Mutating a nanobody against human ISCU

The target is the human iron-sulfur cluster assembly enzyme ISCU: YHKKVVDHYENPRNVGSLDKTSKNVGTGLVGAPACGDVMKLQIQVDEKGKIVDARFKTFGCGSAIASSSLATEWVKGKTVEEALTIKNTDIAKELCLPPVKLHCSMLAEDAIKAALADYKLKQEPKKGEAEKK

The starting nanobody, numbered sequentially like the target: QVQLQESGGGLVQPGGSLRLSCAASGGSDEYYKDSWVRQAPGEGREWVSSILEFLEAIFYADSVKGRFTIARDNVKNTLYLLMDSLKSDDTAVYYCAKTGAGYDPDEPAHWGQGTQVTVSS

The two are predicted to dock like this:
């Protein structure tokens, strides 16, 4: 593993959970539960649409943990619109992921998008709630 | 190491219900992925459901969503599969499996011996 991956693996940022029932929290739960990595990434968004907290838990390899750890750092302080611009290629480049591990950065992008989608659904005037699988 | 034993299979009519159990010795902490996998005669193994306590997450194959419920009793170290609205296509040997938490996805899972479920009119 590259030293940046080792750093995030040994010193993960923002490990934990947020209250998924809160209207201000979006939860992304993504992955291949049958045979692969699973990521949970959560965001807390303030009244102005800014991400003020982000947390993750990941079942997977060191590259998957590092990708989700980095993703939580990058979304904090961004608006919902800005966080949507984060790409797996940027994550892979920052962590110097080898070709066989590129799916970890793709999964982290998917987790961000899923968390943002869950948040947006909760902002609609009527109750819309994704059930935990 | 981890040892798994399934039970609760049997013969049931279409639309019926069964509860499968998987008793485990070892692997009792929350960092395991617990799964049900089934194999029909002459077919490959088909993933059915998984529970990851560490993530507070449950997953189902599309073919069983809304009909099957996975659950875990951490005190008894036992995994369950509640199967409702059974169909003939659910006829299979059902296996439980445990995969330890680690970053090596090639680490072997632990498997039980299987329990037969037969849905027949």
């Amino acid at each position: 593993y590259h030293k940046k991956v080792v750093d995030h693996y040994e010193n993960p940022r923002n490990v934990g959970s947020l209250d998924k029932t809160s209207k201000n929290v979006g939860t992304g739960l993504v992955g291949a539960p049958a045979c692969g990595d699973v990521m949970k990434l959560q965001i807390q968004v303030d009244e102005k649409g800014k991400i003020v907290d982000a947390r993750f838990k990941t079942f997977g390899c060191g590259s998957a943990i590092a990708s989700s750890s980095l993703a939580t750092e990058w979304v904090k302080g961004k608006t919902v619109e800005e966080a949507l611009t984060i790409k797996n290629t940027d994550i892979a480049k920052e962590l110097c992921l080898p070709p066989v591990k590129l799916h970890c950065s793709m999964l982290a992008e998917d987790a961000i998008k899923a968390a943002l989608a869950d948040y947006k659904l909760k902002q609609e005037p009527k109750k819309g709630e994704a059930e935990k699988k | 190491q981890v040892q798994l034993q399934e039970s609760g299979g049997g013969l049931v009519q279409p639309g019926g219900s069964l509860r499968l159990s998987c008793a485990a010795s070892g692997g009792s902490d929350e960092y395991y992925k617990d799964s049900w996998v089934r194999q029909a005669p002459g077919e490959g193994r088909e993933w059915v459901s998984s529970i990851l306590e560490f993530l507070e997450a449950i997953f189902y194959a599309d073919s069983v969503k809304g009909r099957f419920t996975i659950a875990r009793d951490n005190v008894k170290n036992t995994l369950y599969l509640l199967m409702d609205s059974l169909k003939s296509d659910d006829t299979a040997v059902y296996y439980c499996a445990k995969t330890g938490a680690g970053y090596d996805p090639d680490e072997p899972a632990h498997w039980g011996q299987g329990t037969q479920v037969t849905v027949s009119s």

Every structure here is computed, and every binding outcome is inferred from those models rather than measured.

What happens when the starting nanobody, our template, receives K33L+F54E+E56Y?

Prediction: The candidate comes out far behind, with no reliable placement on ISCU. In the template, binder Lys33 hydrogen-bonds to the target's Pro33 backbone, binder Phe54 rests against target Lys57, and binder Glu56 forms a salt bridge with target Lys40. All three change together, so none takes the blame alone.

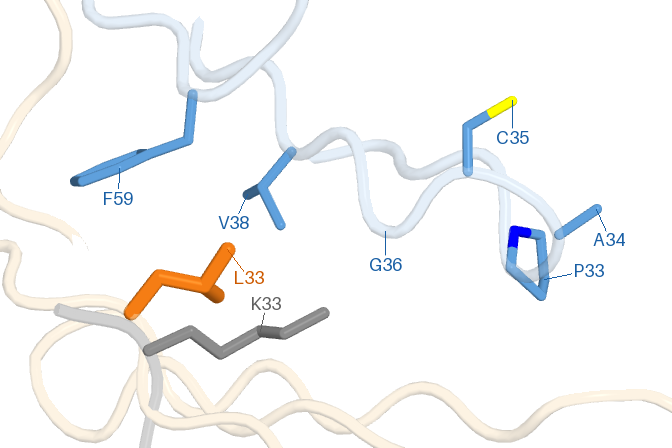
K33L beside target Pro33, Gly36 and Phe59, with the old side chain gray, the new one orange and target residues blue. Throughout, dashed lines are the polar contacts of just the one model drawn; the text follows the consensus of the predictions, so the two can differ.

How does E56Q+Y103F compare with the same template?

Prediction: It finishes about level and is set aside. Binder Gln56 gives up the salt bridge. Binder Phe103 keeps the tyrosine's contacts with target Tyr1, Tyr9 and Gly62, reaches Val6, and hydrogen-bonds to both target tyrosines through its backbone. Neither the lost charge nor the hydroxyl appears essential.

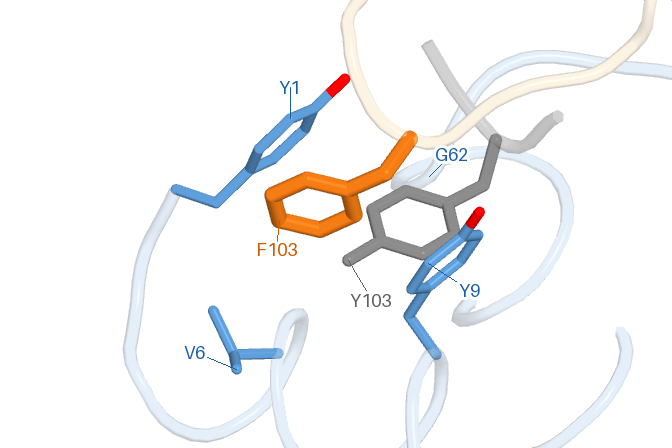
Y103F among target Tyr1, Val6, Tyr9 and Gly62, with the old binder overlaid on the new pose.

What if that ring goes altogether, in I58Q+Y103G?

Prediction: Modelled binding hardly changes, and the template stays. Binder position 58 has no lasting contact either way. Binder Gly103 loses the ring's packing but makes a backbone hydrogen bond with target Gly60, while binder Pro105 settles against target Phe59 and Gly60. These gains may offset the loss.

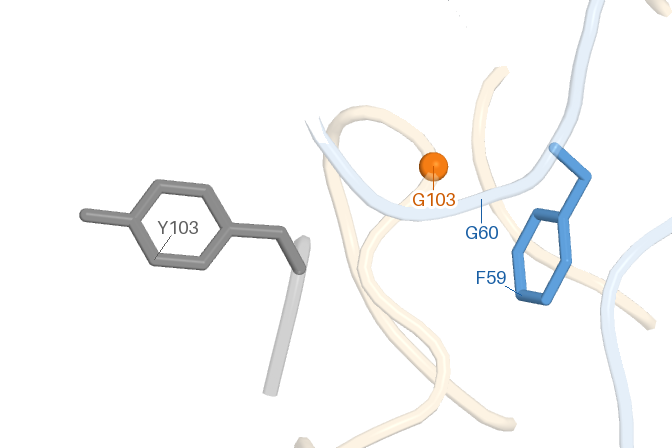
Y103G near target Phe59 and Gly60, with the binders overlaid.

Where does F54E+F59E+Y103S land?

Prediction: Far behind the template, without a credible pose. Three aromatic binder residues become acidic or small and polar. One is the binder's own Phe59, which covers target Leu29, Pro33 and Val38. A carboxylate probably suits that nonpolar patch poorly, though this candidate does not isolate it.

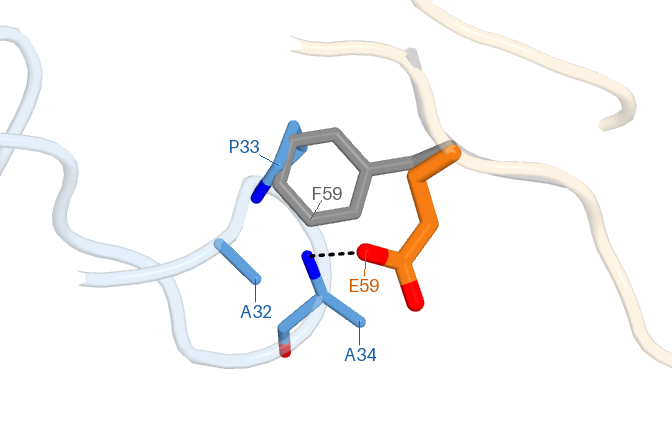
Binder F59E near target Ala32, Pro33 and Ala34, with the binders overlaid.

What should we expect from E56W+Y103R?

Prediction: The pair is predicted to impair binding severely, and no dependable complex emerges. The binder loses its salt bridge to target Lys40 and its ring against target Tyr1 and Tyr9. Earlier candidates tolerate each loss, so the incoming bulk or charge is the likelier problem.

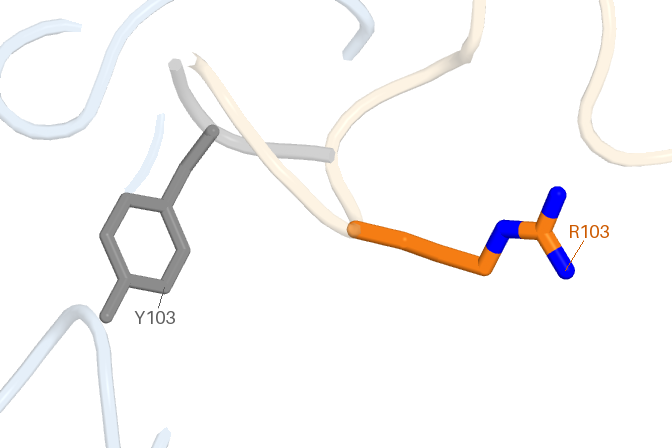
Y103R with the binders overlaid and no target residue close enough to draw.

And L52V+F59D?

Prediction: This candidate is predicted to bind far worse, its position on ISCU unresolved. Valine shortens binder Leu52, which leans on target Phe59, and aspartate replaces the binder ring covering target Leu29, Pro33 and Val38. Both candidates with an acid at binder position 59 fall far behind, suggesting a cost for burying charge, although both carry other mutations.

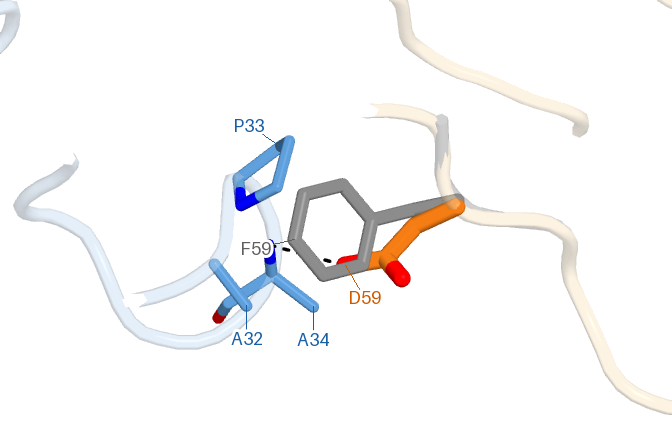
Binder F59D near target Ala32, Pro33 and Ala34, with the binders overlaid.

What does E56D+P108A do?

Prediction: It roughly ties, leaving the template in place. The shorter binder Asp56 only grazes target Lys40, and binder position 108 makes no steady contact before or after. Again the salt bridge looks dispensable.

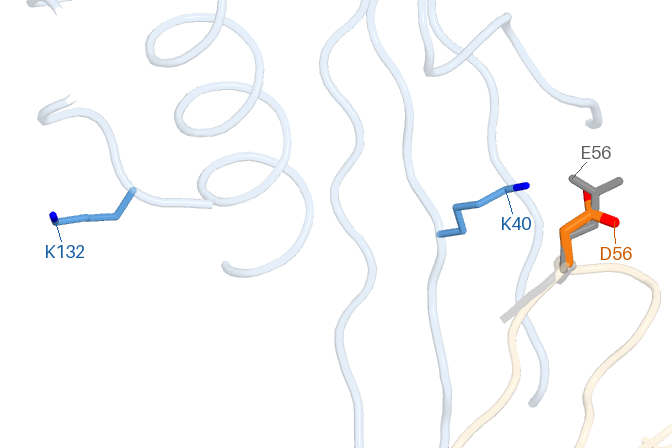
E56D with target Lys40 and Lys132.

How does that aspartate fare with another partner, in E56D+T99E?

Prediction: The result is about even, and neither mutation is kept. This time binder Asp56 holds the salt bridge to target Lys40. Binder Glu99 lies against target Phe59, which threonine only brushes, but binder Trp47 and Leu55 lose contacts, perhaps cancelling that gain.

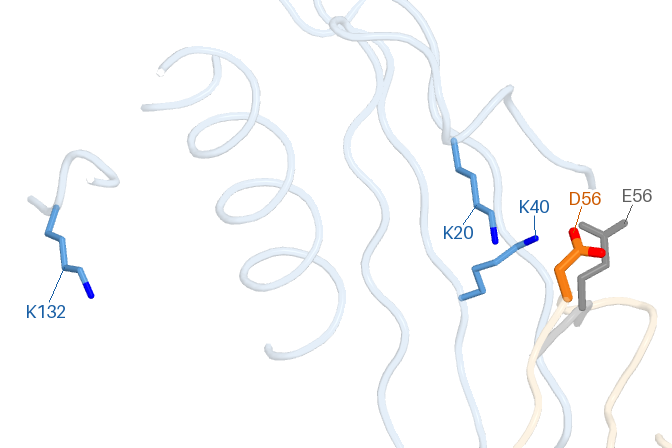
E56D with target Lys20, Lys40 and Lys132.

What follows from L52I+A101Q?

Prediction: The candidate comes out ahead and becomes the template. Binder Ile52 retains leucine's contact with target Phe59 and adds Val38. Binder Gln101 still touches target Phe59, as alanine does, and also hydrogen-bonds to the backbone of Thr58 and Gly60 on either side. Different branching and a longer polar side chain plausibly fit this strand better, though their shares cannot be separated. The gain comes despite binder Glu56 losing its salt bridge.

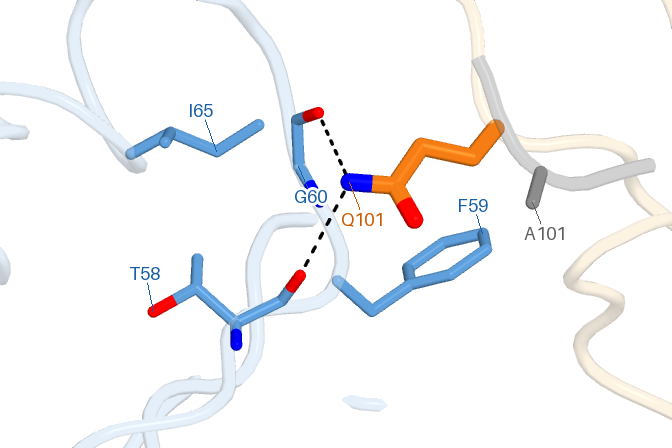
A101Q with target Thr58, Phe59, Gly60 and Ile65.

On this template, what is the effect of K33M+P105G+E107K?

Prediction: These mutations are predicted to improve binding, and all three carry forward. Binder Met33 trades lysine's hydrogen bond to target Pro33 for packing against it, while staying on target Phe59. Binder Lys107 hydrogen-bonds to the target's Gly36 backbone, where glutamate has no steady contact, and binder Gly105 skims target Tyr1 and Cys61. Binder Ser50 also meets target Pro33. An uncharged chain between two nonpolar rings makes chemical sense, but the credit belongs to the set.

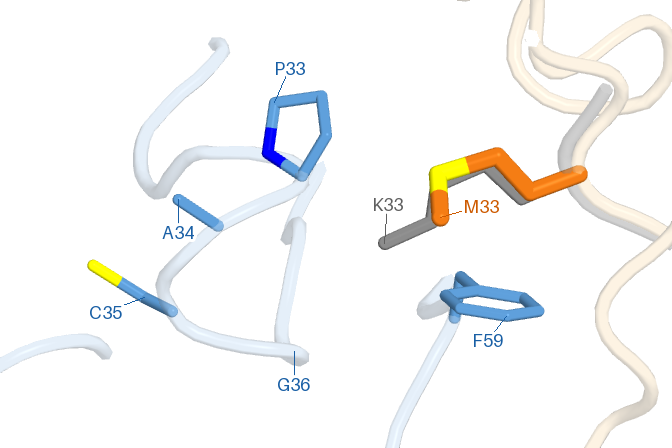
K33M with target Pro33, Gly36 and Phe59.

Where does Y31D+Q101S leave us?

Prediction: About where we are, so the template stands. Binder position 31 scarcely reaches target Phe59 with either residue. Binder Ser101 loses glutamine's hydrogen bonds but nestles against target Phe59 and Gly60, and the backbone of binder Phe54 gains a hydrogen bond to target Lys57. Glutamine's bonds therefore seem replaceable.

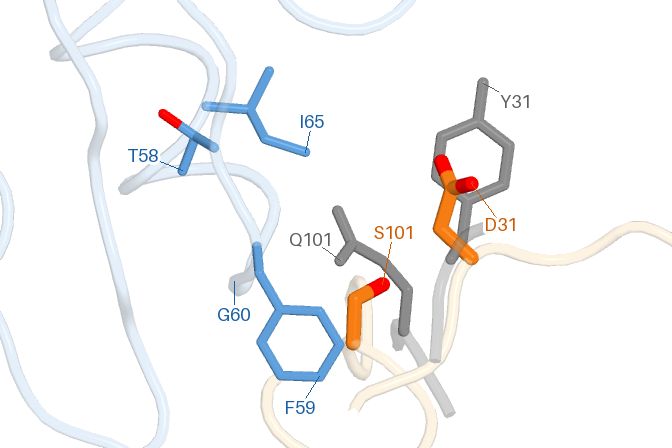
Y31D+Q101S with target Thr58, Phe59, Gly60 and Ile65.

How about L55I+G105D?

Prediction: Expected binding is essentially unchanged, and the pair is dropped. Binder Ile55 keeps leucine's contacts and adds packing with target Lys40, Thr58 and Phe59. Binder Asp105 forms a salt bridge with target Lys101. Meanwhile binder Gln101 and Lys107 each lose a hydrogen bond to the target backbone, which may balance the additions.

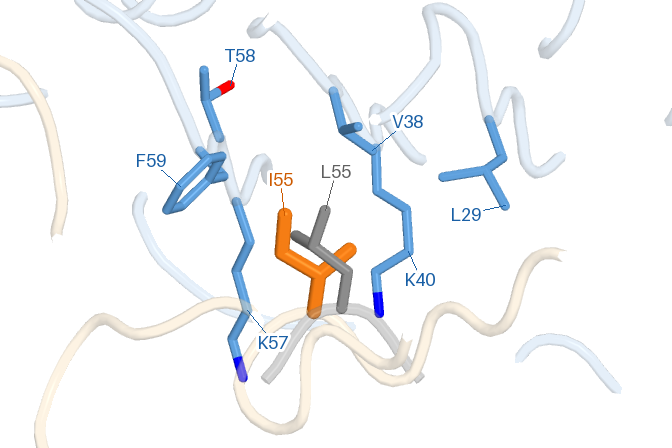
L55I among target Val38, Lys40, Lys57, Thr58 and Phe59.

What do we get from T99E+A109K?

Prediction: The candidate comes out slightly ahead and is the new template. Binder Glu99 again turns a glancing touch on target Phe59 into packing, presumably through its longer chain, while binder position 109 remains without a stable contact. T99E also appears in an earlier tie, so any benefit may depend on its surroundings. The contacts do not explain what Lys109 contributes.

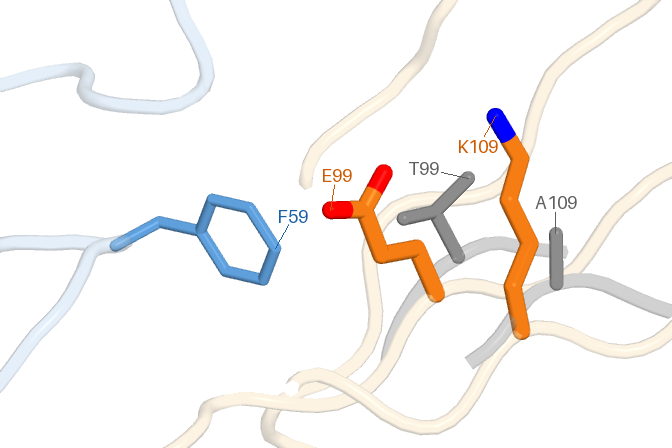
T99E+A109K with target Phe59.

What happens when two neighbours change, in Q101G+G102Y?

Prediction: The candidate draws level and is not adopted. Binder Gly101 replaces glutamine's contacts with a backbone hydrogen bond to target Gly60. Binder Tyr102, replacing a loosely touching glycine, takes over packing on target Ile65 and bonds to target Tyr9 through its backbone. Binder Glu99 and Tyr103 lose packing, so the loop seems merely to redistribute its contacts.

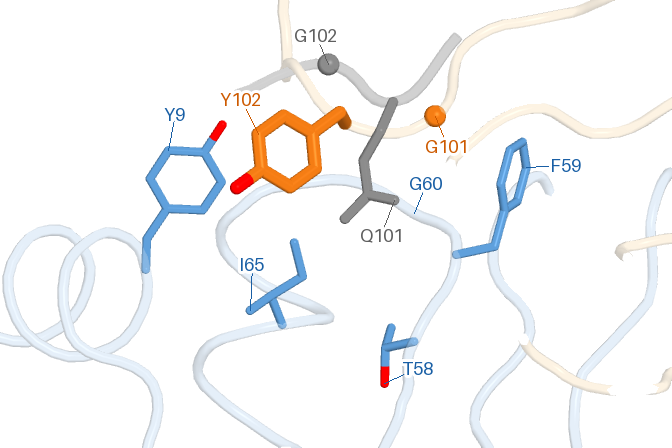
Q101G+G102Y with target Tyr9, Phe59, Gly60 and Ile65.

How does E56D+G102Y+D106Y turn out?

Prediction: It is predicted to bind worse, and the template stays. Binder Asp56 finds a salt bridge with target Lys20, binder Tyr102 now rests on target Cys61, and binder position 106 still makes no steady contact. Binder Glu99 loses its packing on target Phe59, as does binder Tyr103 on target Tyr1. Those losses also occur in the preceding tie, so the contacts leave this decline unexplained.

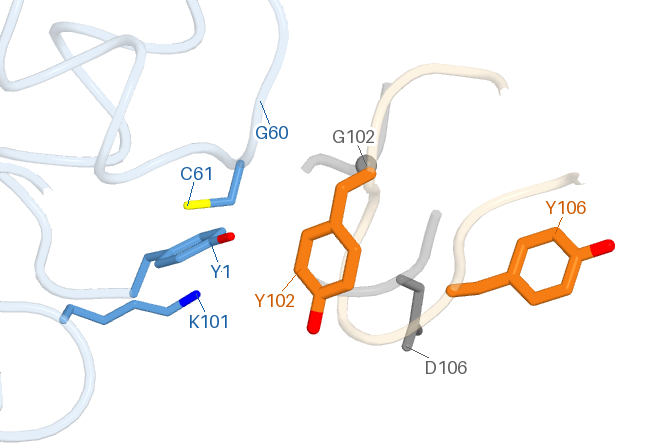
G102Y+D106Y with target Tyr1, Gly60, Cys61 and Lys101.

The best design overall carries K33M+L52I+T99E+A101Q+P105G+E107K+A109K. It comes out far ahead of the start in the prediction, with moderate confidence in its modelled interface.

Its sequence is: QVQLQESGGGLVQPGGSLRLSCAASGGSDEYYMDSWVRQAPGEGREWVSSIIEFLEAIFYADSVKGRFTIARDNVKNTLYLLMDSLKSDDTAVYYCAKEGQGYDGDKPKHWGQGTQVTVSS

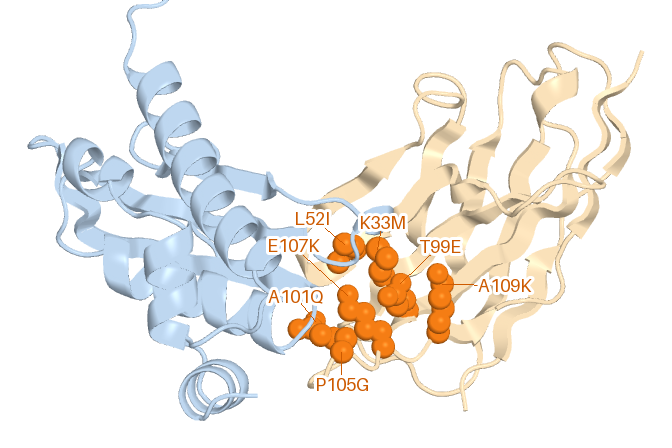
The whole final complex, with the target pale blue, the binder pale orange and side chains that differ from the start as orange spheres.

What, then, does ISCU want from a binder? The predictions favor nonpolar cover over target Pro33, Val38 and Phe59. The binder supplies it with aliphatic Met33, Ile52 and Leu55 and aromatic Trp47, Phe54 and Phe59, while its small Ala57 meets target Leu29. In CDR3, they favor long polar side chains: binder Glu99 and Gln101 lie against target Phe59, and binder Gln101 and Lys107 donate hydrogen bonds to the target backbone. These gains arrive in combinations, and smaller residues at binder position 101 can hold level.

Salt bridges from binder position 56 appear optional, as does the ring at 103. The predictions disfavor combinations that put acids in place of the binder's aromatics at 54 or 59, or bulky aromatics at 56.